Client: The target is a DUF538 family protein from Euphyllophyta: MAEKEGAIVKKGHEEGLKMALSLLEEYQLPAGLLPLADVIEVGFVKTTGYMWILQTKKVEHNFKMISKLVSYGAEITGYVEKNRIKKLKGVKAKELMLWPPVGDISVDNPPTGKIHFKSLAGITKTFPVEAFAAGQSFFCLKGRRMTAKD
The starting minibinder is: QEEENLNVDWEEYEDLEETLEYLKFLFKFDAKKLIKAIKNGASDEEIREIIREMKTAQYLIPQLKKFMAKKKAAQ

Predicted starting complex, target first:
Amino acid sequence: MAEKEGAIVKKGHEEGLKMALSLLEEYQLPAGLLPLADVIEVGFVKTTGYMWILQTKKVEHNFKMISKLVSYGAEITGYVEKNRIKKLKGVKAKELMLWPPVGDISVDNPPTGKIHFKSLAGITKTFPVEAFAAGQSFFCLKGRRMTAKD
Amino acid sequence: QEEENLNVDWEEYEDLEETLEYLKFLFKFDAKKLIKAIKNGASDEEIREIIREMKTAQYLIPQLKKFMAKKKAAQ
Repeated sequence: MAEKEGAIVKKGHEEGLKMALSLLEEYQLPAGLLPLADVIEVGFVKTTGYMWILQTKKVEHNFKMISKLVSYGAEITGYVEKNRIKKLKGVKAKELMLWPPVGDISVDNPPTGKIHFKSLAGITKTFPVEAFAAGQSFFCLKGRRMTAKD
Repeated sequence: QEEENLNVDWEEYEDLEETLEYLKFLFKFDAKKLIKAIKNGASDEEIREIIREMKTAQYLIPQLKKFMAKKKAAQ
């Protein structure tokens, strides 16, 4: 309750999703990091960075590039800052047939192309940040170069 | 050389039983990974990383068990 004081709140799927995506962009986090499905509301307290997301049910998403299944609960909370979400709750990443919670997500600054998922002190898994890009098209038409660098 | 603070606030974790199982499985998985890495001539850095993670799990397991026992007794 106190953590939500002074929040900007957006209700409904369209407005909630738009706000979540704009927060990721503003704080230089990958746009595909939060693959939300049926959003009820999103709140954000700019002074503290506190964010909450309510969705109708848990979403499990497979990040195909890294073969990693991540669970996004009906309620997600955390503290957003540049390149990082701290004290993250409601997110779990499947590891060794179990679902350890993800408590911290960070992107290197200056950029290295790496993103780090921390479940416990001393237990961090690192992936290419590209795996979390949103709205990506690898193929347009047959016979064309796909995602060639420059 | 260990730079990480291993003082964990276990009160922040909701599923302590699953966390304990994860630490145990992580240790066993890394032990097998270490054997393969040595046989395959992995770099010293890669080997040190595996060992560090195993030591972290080995250190955290008894601390979590102690916290779980304390929490259960207080209920």

Consultant: All structures and outcomes here come from computer prediction, not from experiment.

Client: What does the first round, Glu12→Ser + Leu23→Gln + Glu53→Tyr in the binder, do?

Consultant: It is predicted to impair binding, so the starting design remains the baseline. Binder Glu12 only grazes target Lys89, but Leu23 rests on target Leu120, and Glu53 meets target Ile123 and forms a salt bridge with Lys125. The variant has no reliable placement. Losing a hydrophobic contact or a charge pair could each contribute.

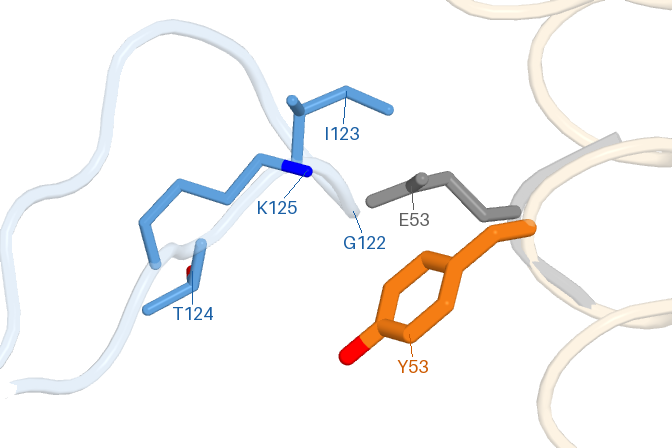
Glu53→Tyr overlaid on the earlier pose near target Ile123 and Lys125, with the old side chain gray, the new one orange and target residues blue. Here and below, any dashes link polar atoms that lie close in one sampled model; only those that persist from model to model count as bonds in the text.

Client: And Tyr13→Gln + Leu23→Phe + Phe25→Arg?

Consultant: This underperforms in silico and is dropped. In the baseline, loop residue Tyr13 lies against target Pro101 and Leu120 and hydrogen-bonds to the Ser119 backbone, while Phe25 in helix 2 covers target Leu96 and Leu98. Again the placement is uncertain. Charged arginine seems ill suited to those leucines, but no replacement is isolated.

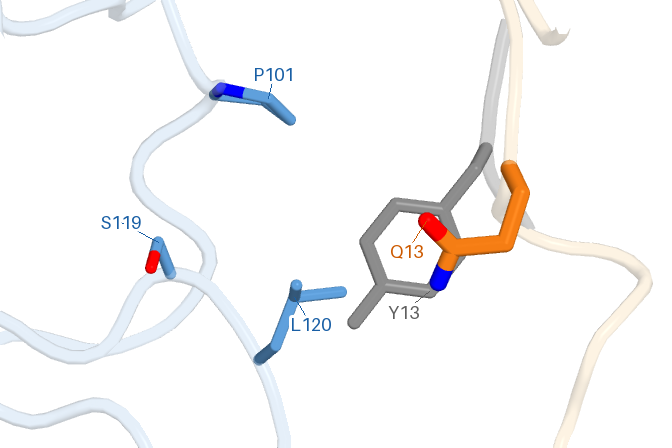
Tyr13→Gln overlaid on the earlier pose, beside target Pro101, Ser119 and Leu120.

Client: What about Leu60→Asn, in helix 3?

Consultant: The score is essentially unchanged, and the baseline stays. Leucine hardly reaches target Ala121, whereas asparagine's amide hydrogen-bonds to its backbone. Binder Glu18 loses its bond to the target Trp99 backbone, perhaps cancelling the gain.

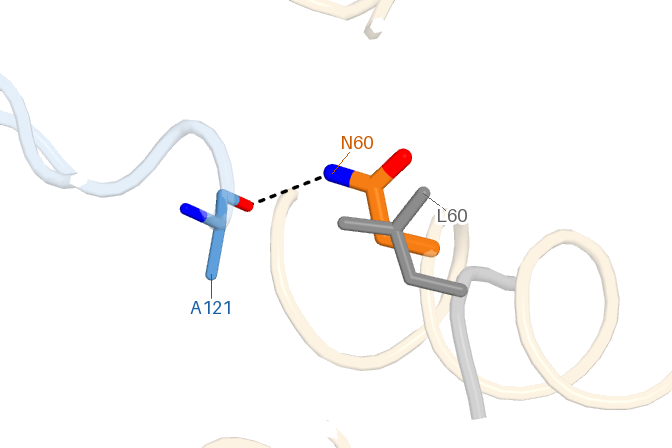
Leu60→Asn beside target Ala121.

Client: Suppose we combine Tyr13→Val + Leu60→Asn?

Consultant: That is expected to be a much stronger binder and becomes the baseline. Val13 keeps only the contact with target Leu120, Asn60 bonds to the Ala121 backbone, and binder Trp10, Thr19 and Tyr22 now close around Ala121. Since Asn60 alone is neutral, Val13 appears to matter, alone or in partnership. Its smaller side chain may let the binder settle closer.

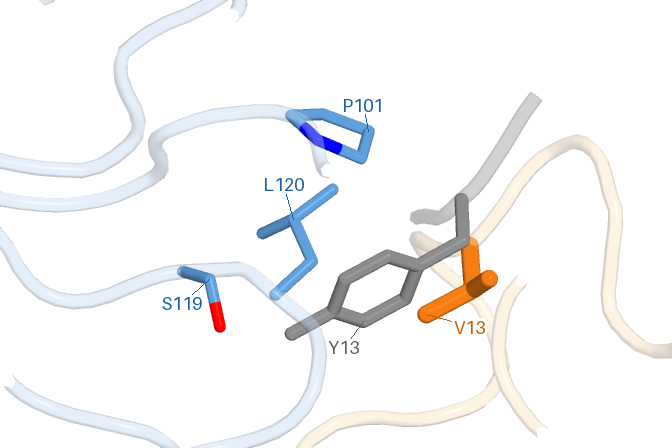
Tyr13→Val with target Pro101, Ser119 and Leu120.

Client: How does Glu53→Gln fare?

Consultant: The modelled interaction gets weaker, so Glu53 stays. Glutamine still touches target Ile123, but the salt bridge with Lys125 becomes a hydrogen bond. The two side chains are similar in size, suggesting that the charge helps in this baseline.

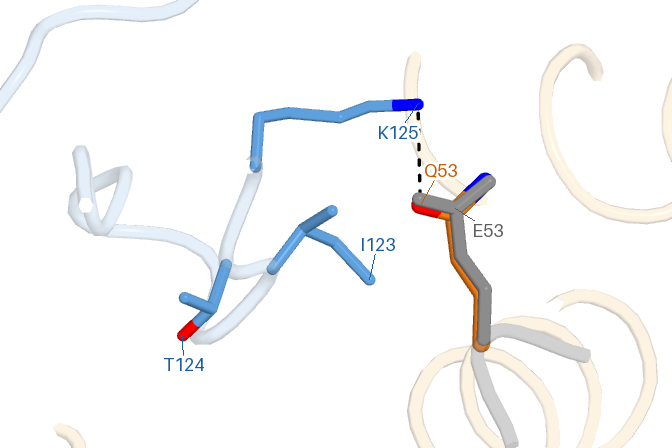
Glu53→Gln near target Ile123, Thr124 and Lys125.

Client: What happens with Leu26→Val + Thr56→Gly?

Consultant: It is far inferior by the score and is discarded. Binder Leu26 spans target Leu96 and Ile123, while Val26 holds neither steadily here. Gly56 only skims Ile123, where threonine sat firmly, and binder Glu53 lets go of it too. Phe25 gains target Leu96, but trimming both helices at once probably leaves Ile123 poorly covered.

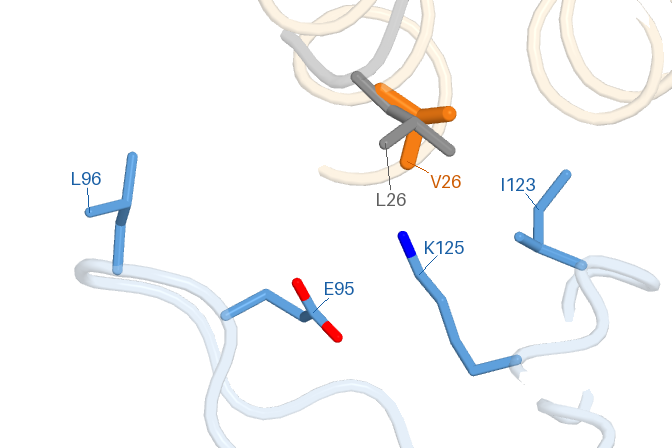
Leu26→Val with target Glu95, Leu96, Ile123 and Lys125.

Client: And Glu21→Leu, in helix 2?

Consultant: This is predicted to improve binding, and Leu21 joins the baseline. Both side chains lie against target Leu98, but leucine offers a nonpolar surface in place of a carboxylate, which is likely a better match. Binder Phe25 also picks up target Leu96.

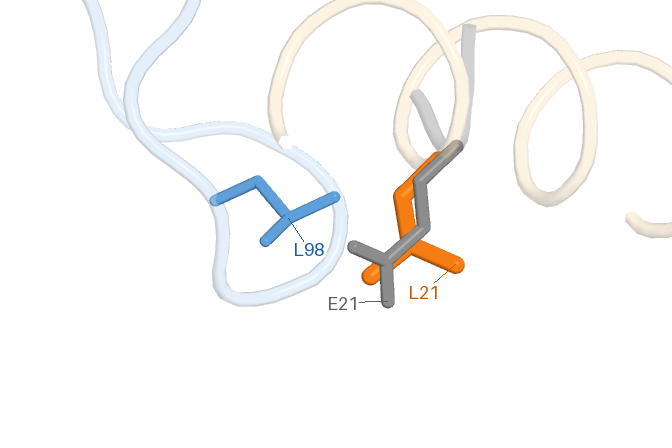
Glu21→Leu beside target Leu98.

Client: What comes of Leu16→Pro + Phe25→Leu?

Consultant: In silico it is about level, so the baseline holds. Binder position 16 has no lasting contact with either residue. Leu25 only brushes target Leu96 and Leu98, which phenylalanine covers, suggesting that the ring is dispensable.

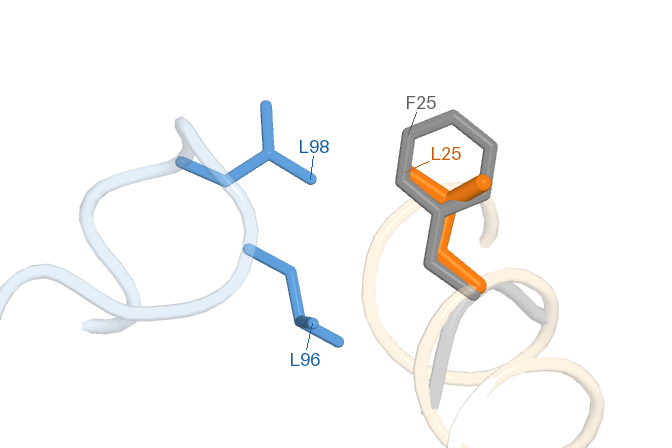
Phe25→Leu beside target Leu96 and Leu98.

Client: What about Phe25→Leu + Glu53→Gln + Met68→Ile?

Consultant: We expect a weaker binder and keep the baseline. Leu25 retains target Leu98 but not Leu96, Gln53 trades the Lys125 salt bridge for a hydrogen bond, and position 68 stays off the interface. The binder shifts: its Asp15 gains target Lys92 and Pro101, and Glu18 gains Trp99, while Trp10, Val13 and Tyr22 each lose an interaction. The lost charge pair may contribute.

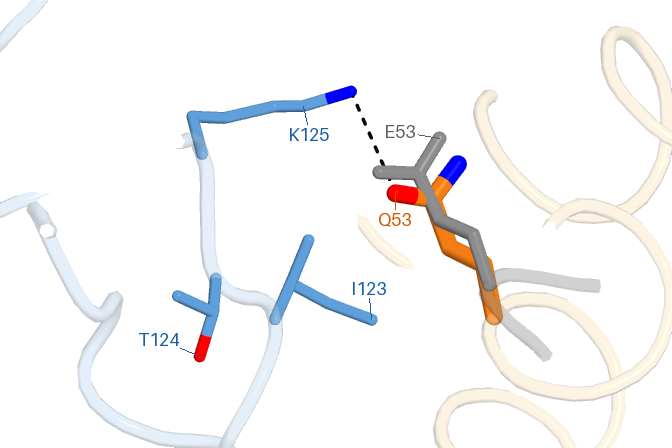
Glu53→Gln with target Ile123, Thr124 and Lys125.

Client: How about Glu18→Lys + Phe25→Leu + Leu26→Val?

Consultant: This outperforms the baseline in silico and replaces it. Lys18 gives up glutamate's bond to the target Trp99 backbone and barely reaches Leu98. Leu25 sits on target Leu96, and Val26 keeps both Leu96 and Ile123, this time with binder Thr56 present. Binder Val13 leaves target Leu120, and Tyr22 loses its hydrogen bond to Glu95. These contacts do not explain the gain, and no single replacement can take credit.

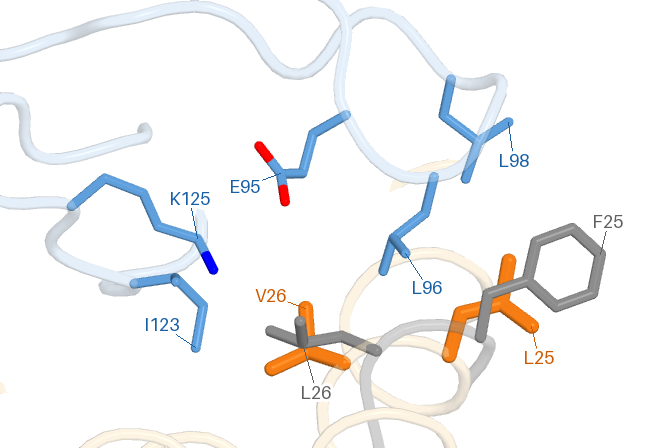
Leu26→Val and Phe25→Leu near target Leu96, Leu98 and Ile123.

Client: What does Glu53→Gln do on this baseline?

Consultant: The modelled interaction hardly changes, and Glu53 is retained. The salt bridge to target Lys125 again becomes a hydrogen bond, but binder Tyr22 regains its bond to target Glu95, possibly compensating. The value of that charge seems to depend on context.

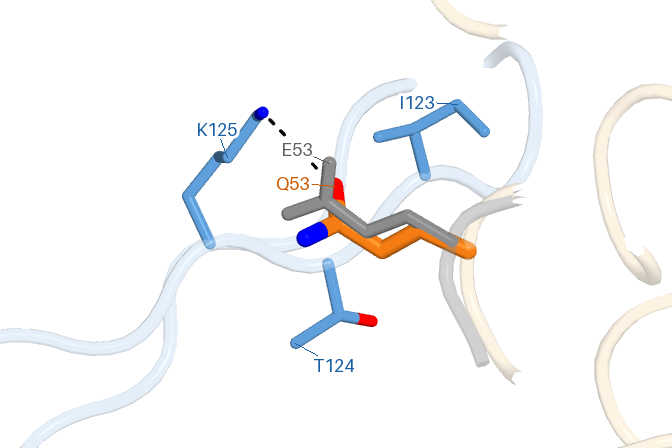
Glu53→Gln beside target Ile123, Thr124 and Lys125.

Client: And Glu4→Gln + Tyr22→His + Asn60→Asp?

Consultant: It is predicted to impair binding severely and is set aside. In the baseline, Glu4 makes a backbone hydrogen bond with target Lys118, and Tyr22 nestles among target Glu95, Leu98, Pro100, Ala121 and Ile123. No dependable arrangement emerges for the variant. Histidine may fill that site poorly, and aspartate lacks the amide donor with which Asn60 can bond to the Ala121 backbone.

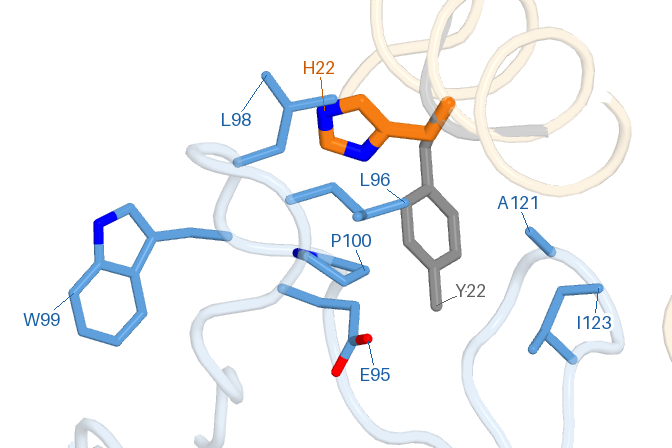
Tyr22→His overlaid on the earlier pose, among target Glu95, Leu98, Pro100, Ala121 and Ile123.

Client: What follows from Thr19→Gly + Phe29→Leu?

Consultant: The pair is inferior by the score, so neither is kept. Leu29 touches target Leu96 as phenylalanine does, but Gly19 loses threonine's contact with target Ala121. Binder Tyr22 also leaves Ala121 and gains Leu96. Uncovering Ala121 is a plausible cause, and glycine can also loosen a helix.

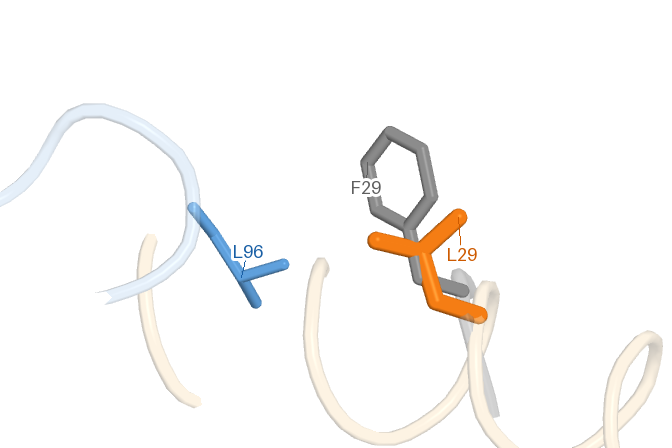
Phe29→Leu beside target Leu96.

Client: And Leu21→Ala + Glu53→Lys + Asn60→Ser?

Consultant: The modelled interaction gets much weaker, leaving the baseline in place. Ala21 scarcely reaches target Leu98, Lys53 loses target Lys125, plausibly through charge repulsion, and Ser60 lacks the bond to the Ala121 backbone. Binder Thr19 and Tyr22 also leave Ala121. Val8 moves onto it and Tyr22 bonds to target Glu95, apparently too little to compensate.

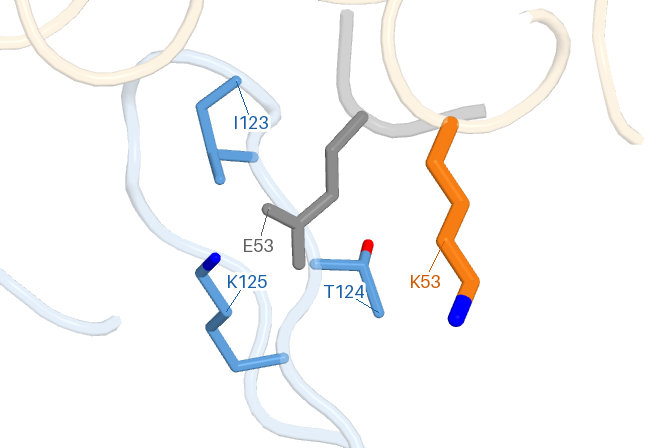
Glu53→Lys near target Ile123, Thr124 and Lys125.

Client: What about Thr19→Ala + Val26→Ala?

Consultant: It underperforms badly in silico, with no trustworthy placement, and is dropped. Alanine favors helices, but is probably too short to replace Thr19 against target Ala121, or Val26 against target Leu96 and Ile123. Either loss could be responsible.

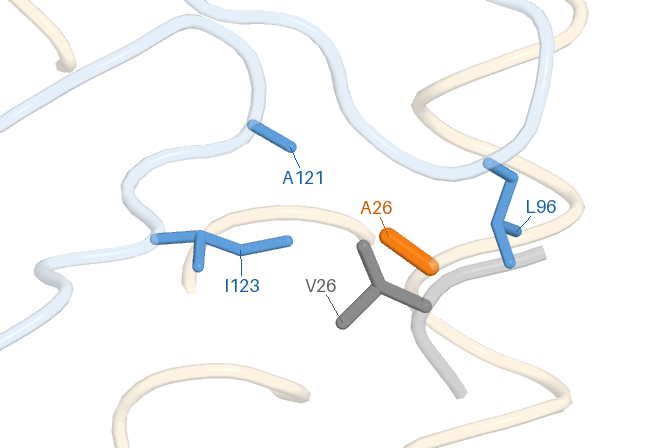
Val26→Ala overlaid on the earlier pose, near target Leu96, Ala121 and Ile123.

Client: How does Glu4→Gln + Lys18→Trp + Val26→Gln do?

Consultant: It is expected to be a far weaker binder, so the baseline stands. Trp18 spreads across target Leu98, Trp99, Pro100 and Pro101, yet binder Leu21, Tyr22 and Leu25 lose Leu98, Glu95 and Leu96 respectively. Gln4 drops the bond to target Lys118. Gln26 keeps valine's contacts but places a polar amide against Leu96 and Ile123. That mismatch, or crowding by tryptophan, may outweigh the added surface.

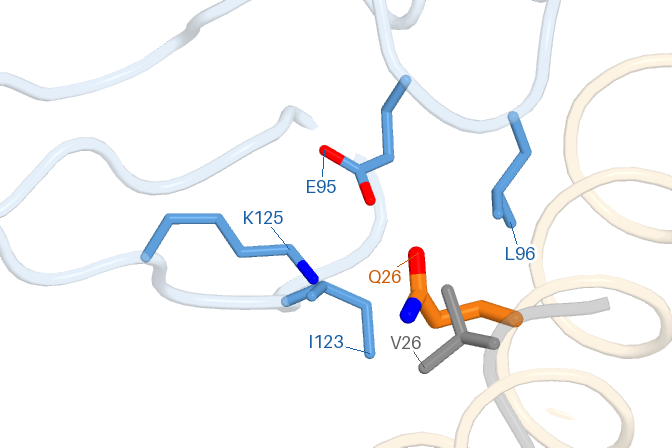
Val26→Gln with target Glu95, Leu96, Ile123 and Lys125.

Client: And Glu12→Arg + Tyr22→Trp + Phe29→Val?

Consultant: This is predicted to impair binding and is not adopted. Arg12 exchanges the salt bridge with target Lys89 for contacts with Lys87 and Leu120 and a bond to the Leu88 backbone. Trp22 adds target Ser119 to tyrosine's partners, and Val29 stays on Leu96. Binder Val8 gains Ala121, but Thr19, Leu25 and Val26 lose Ala121, Leu96 and Ile123 respectively. The larger ring may push its neighbors away.

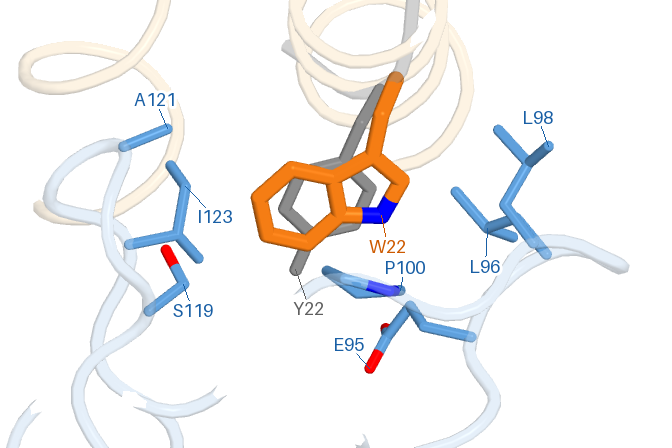
Tyr22→Trp among target Glu95, Leu98, Pro100, Ser119, Ala121 and Ile123.

Client: Which design is best overall?

Consultant: The one carrying Tyr13→Val + Glu18→Lys + Glu21→Leu + Phe25→Leu + Leu26→Val + Leu60→Asn. It is far superior to the start by the score, and its interface is confidently predicted.
Its sequence is: QEEENLNVDWEEVEDLEKTLLYLKLVFKFDAKKLIKAIKNGASDEEIREIIREMKTAQYNIPQLKKFMAKKKAAQ

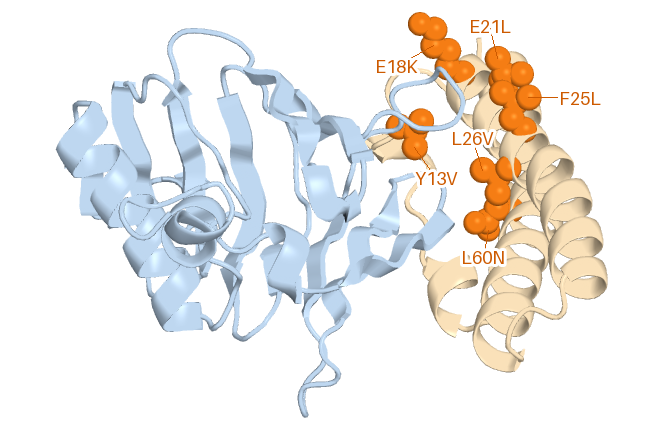
The final complex, with the target pale blue, the binder pale orange and side chains that differ from the start as orange spheres.

Client: So what does this target want from a binder?

Consultant: The predictions favor a largely nonpolar face on binder helix 2, covering target Leu96, Leu98, Ala121 and Ile123. Tyr22 sits at its center, flanked by Thr19, Leu21, Leu23, Leu25, Val26 and Phe29. Leucine is preferred to glutamate at 21, and valine to tyrosine at loop position 13, at least alongside Asn60.

On helix 3, they favor Thr56 against target Ile123 and Asn60 bonding to the Ala121 backbone. Around the edge, binder Glu12, Glu45 and Glu53 pair with target Lys89, Lys114 and Lys125, although glutamine at 53 is sometimes tolerated.

They disfavor designs with glycine or alanine at the packing positions, polar groups in the hydrophobic patch, positive charges facing those lysines, or tryptophan at 18 or 22. Most of these warnings come from combined replacements, so the individual causes remain inferences.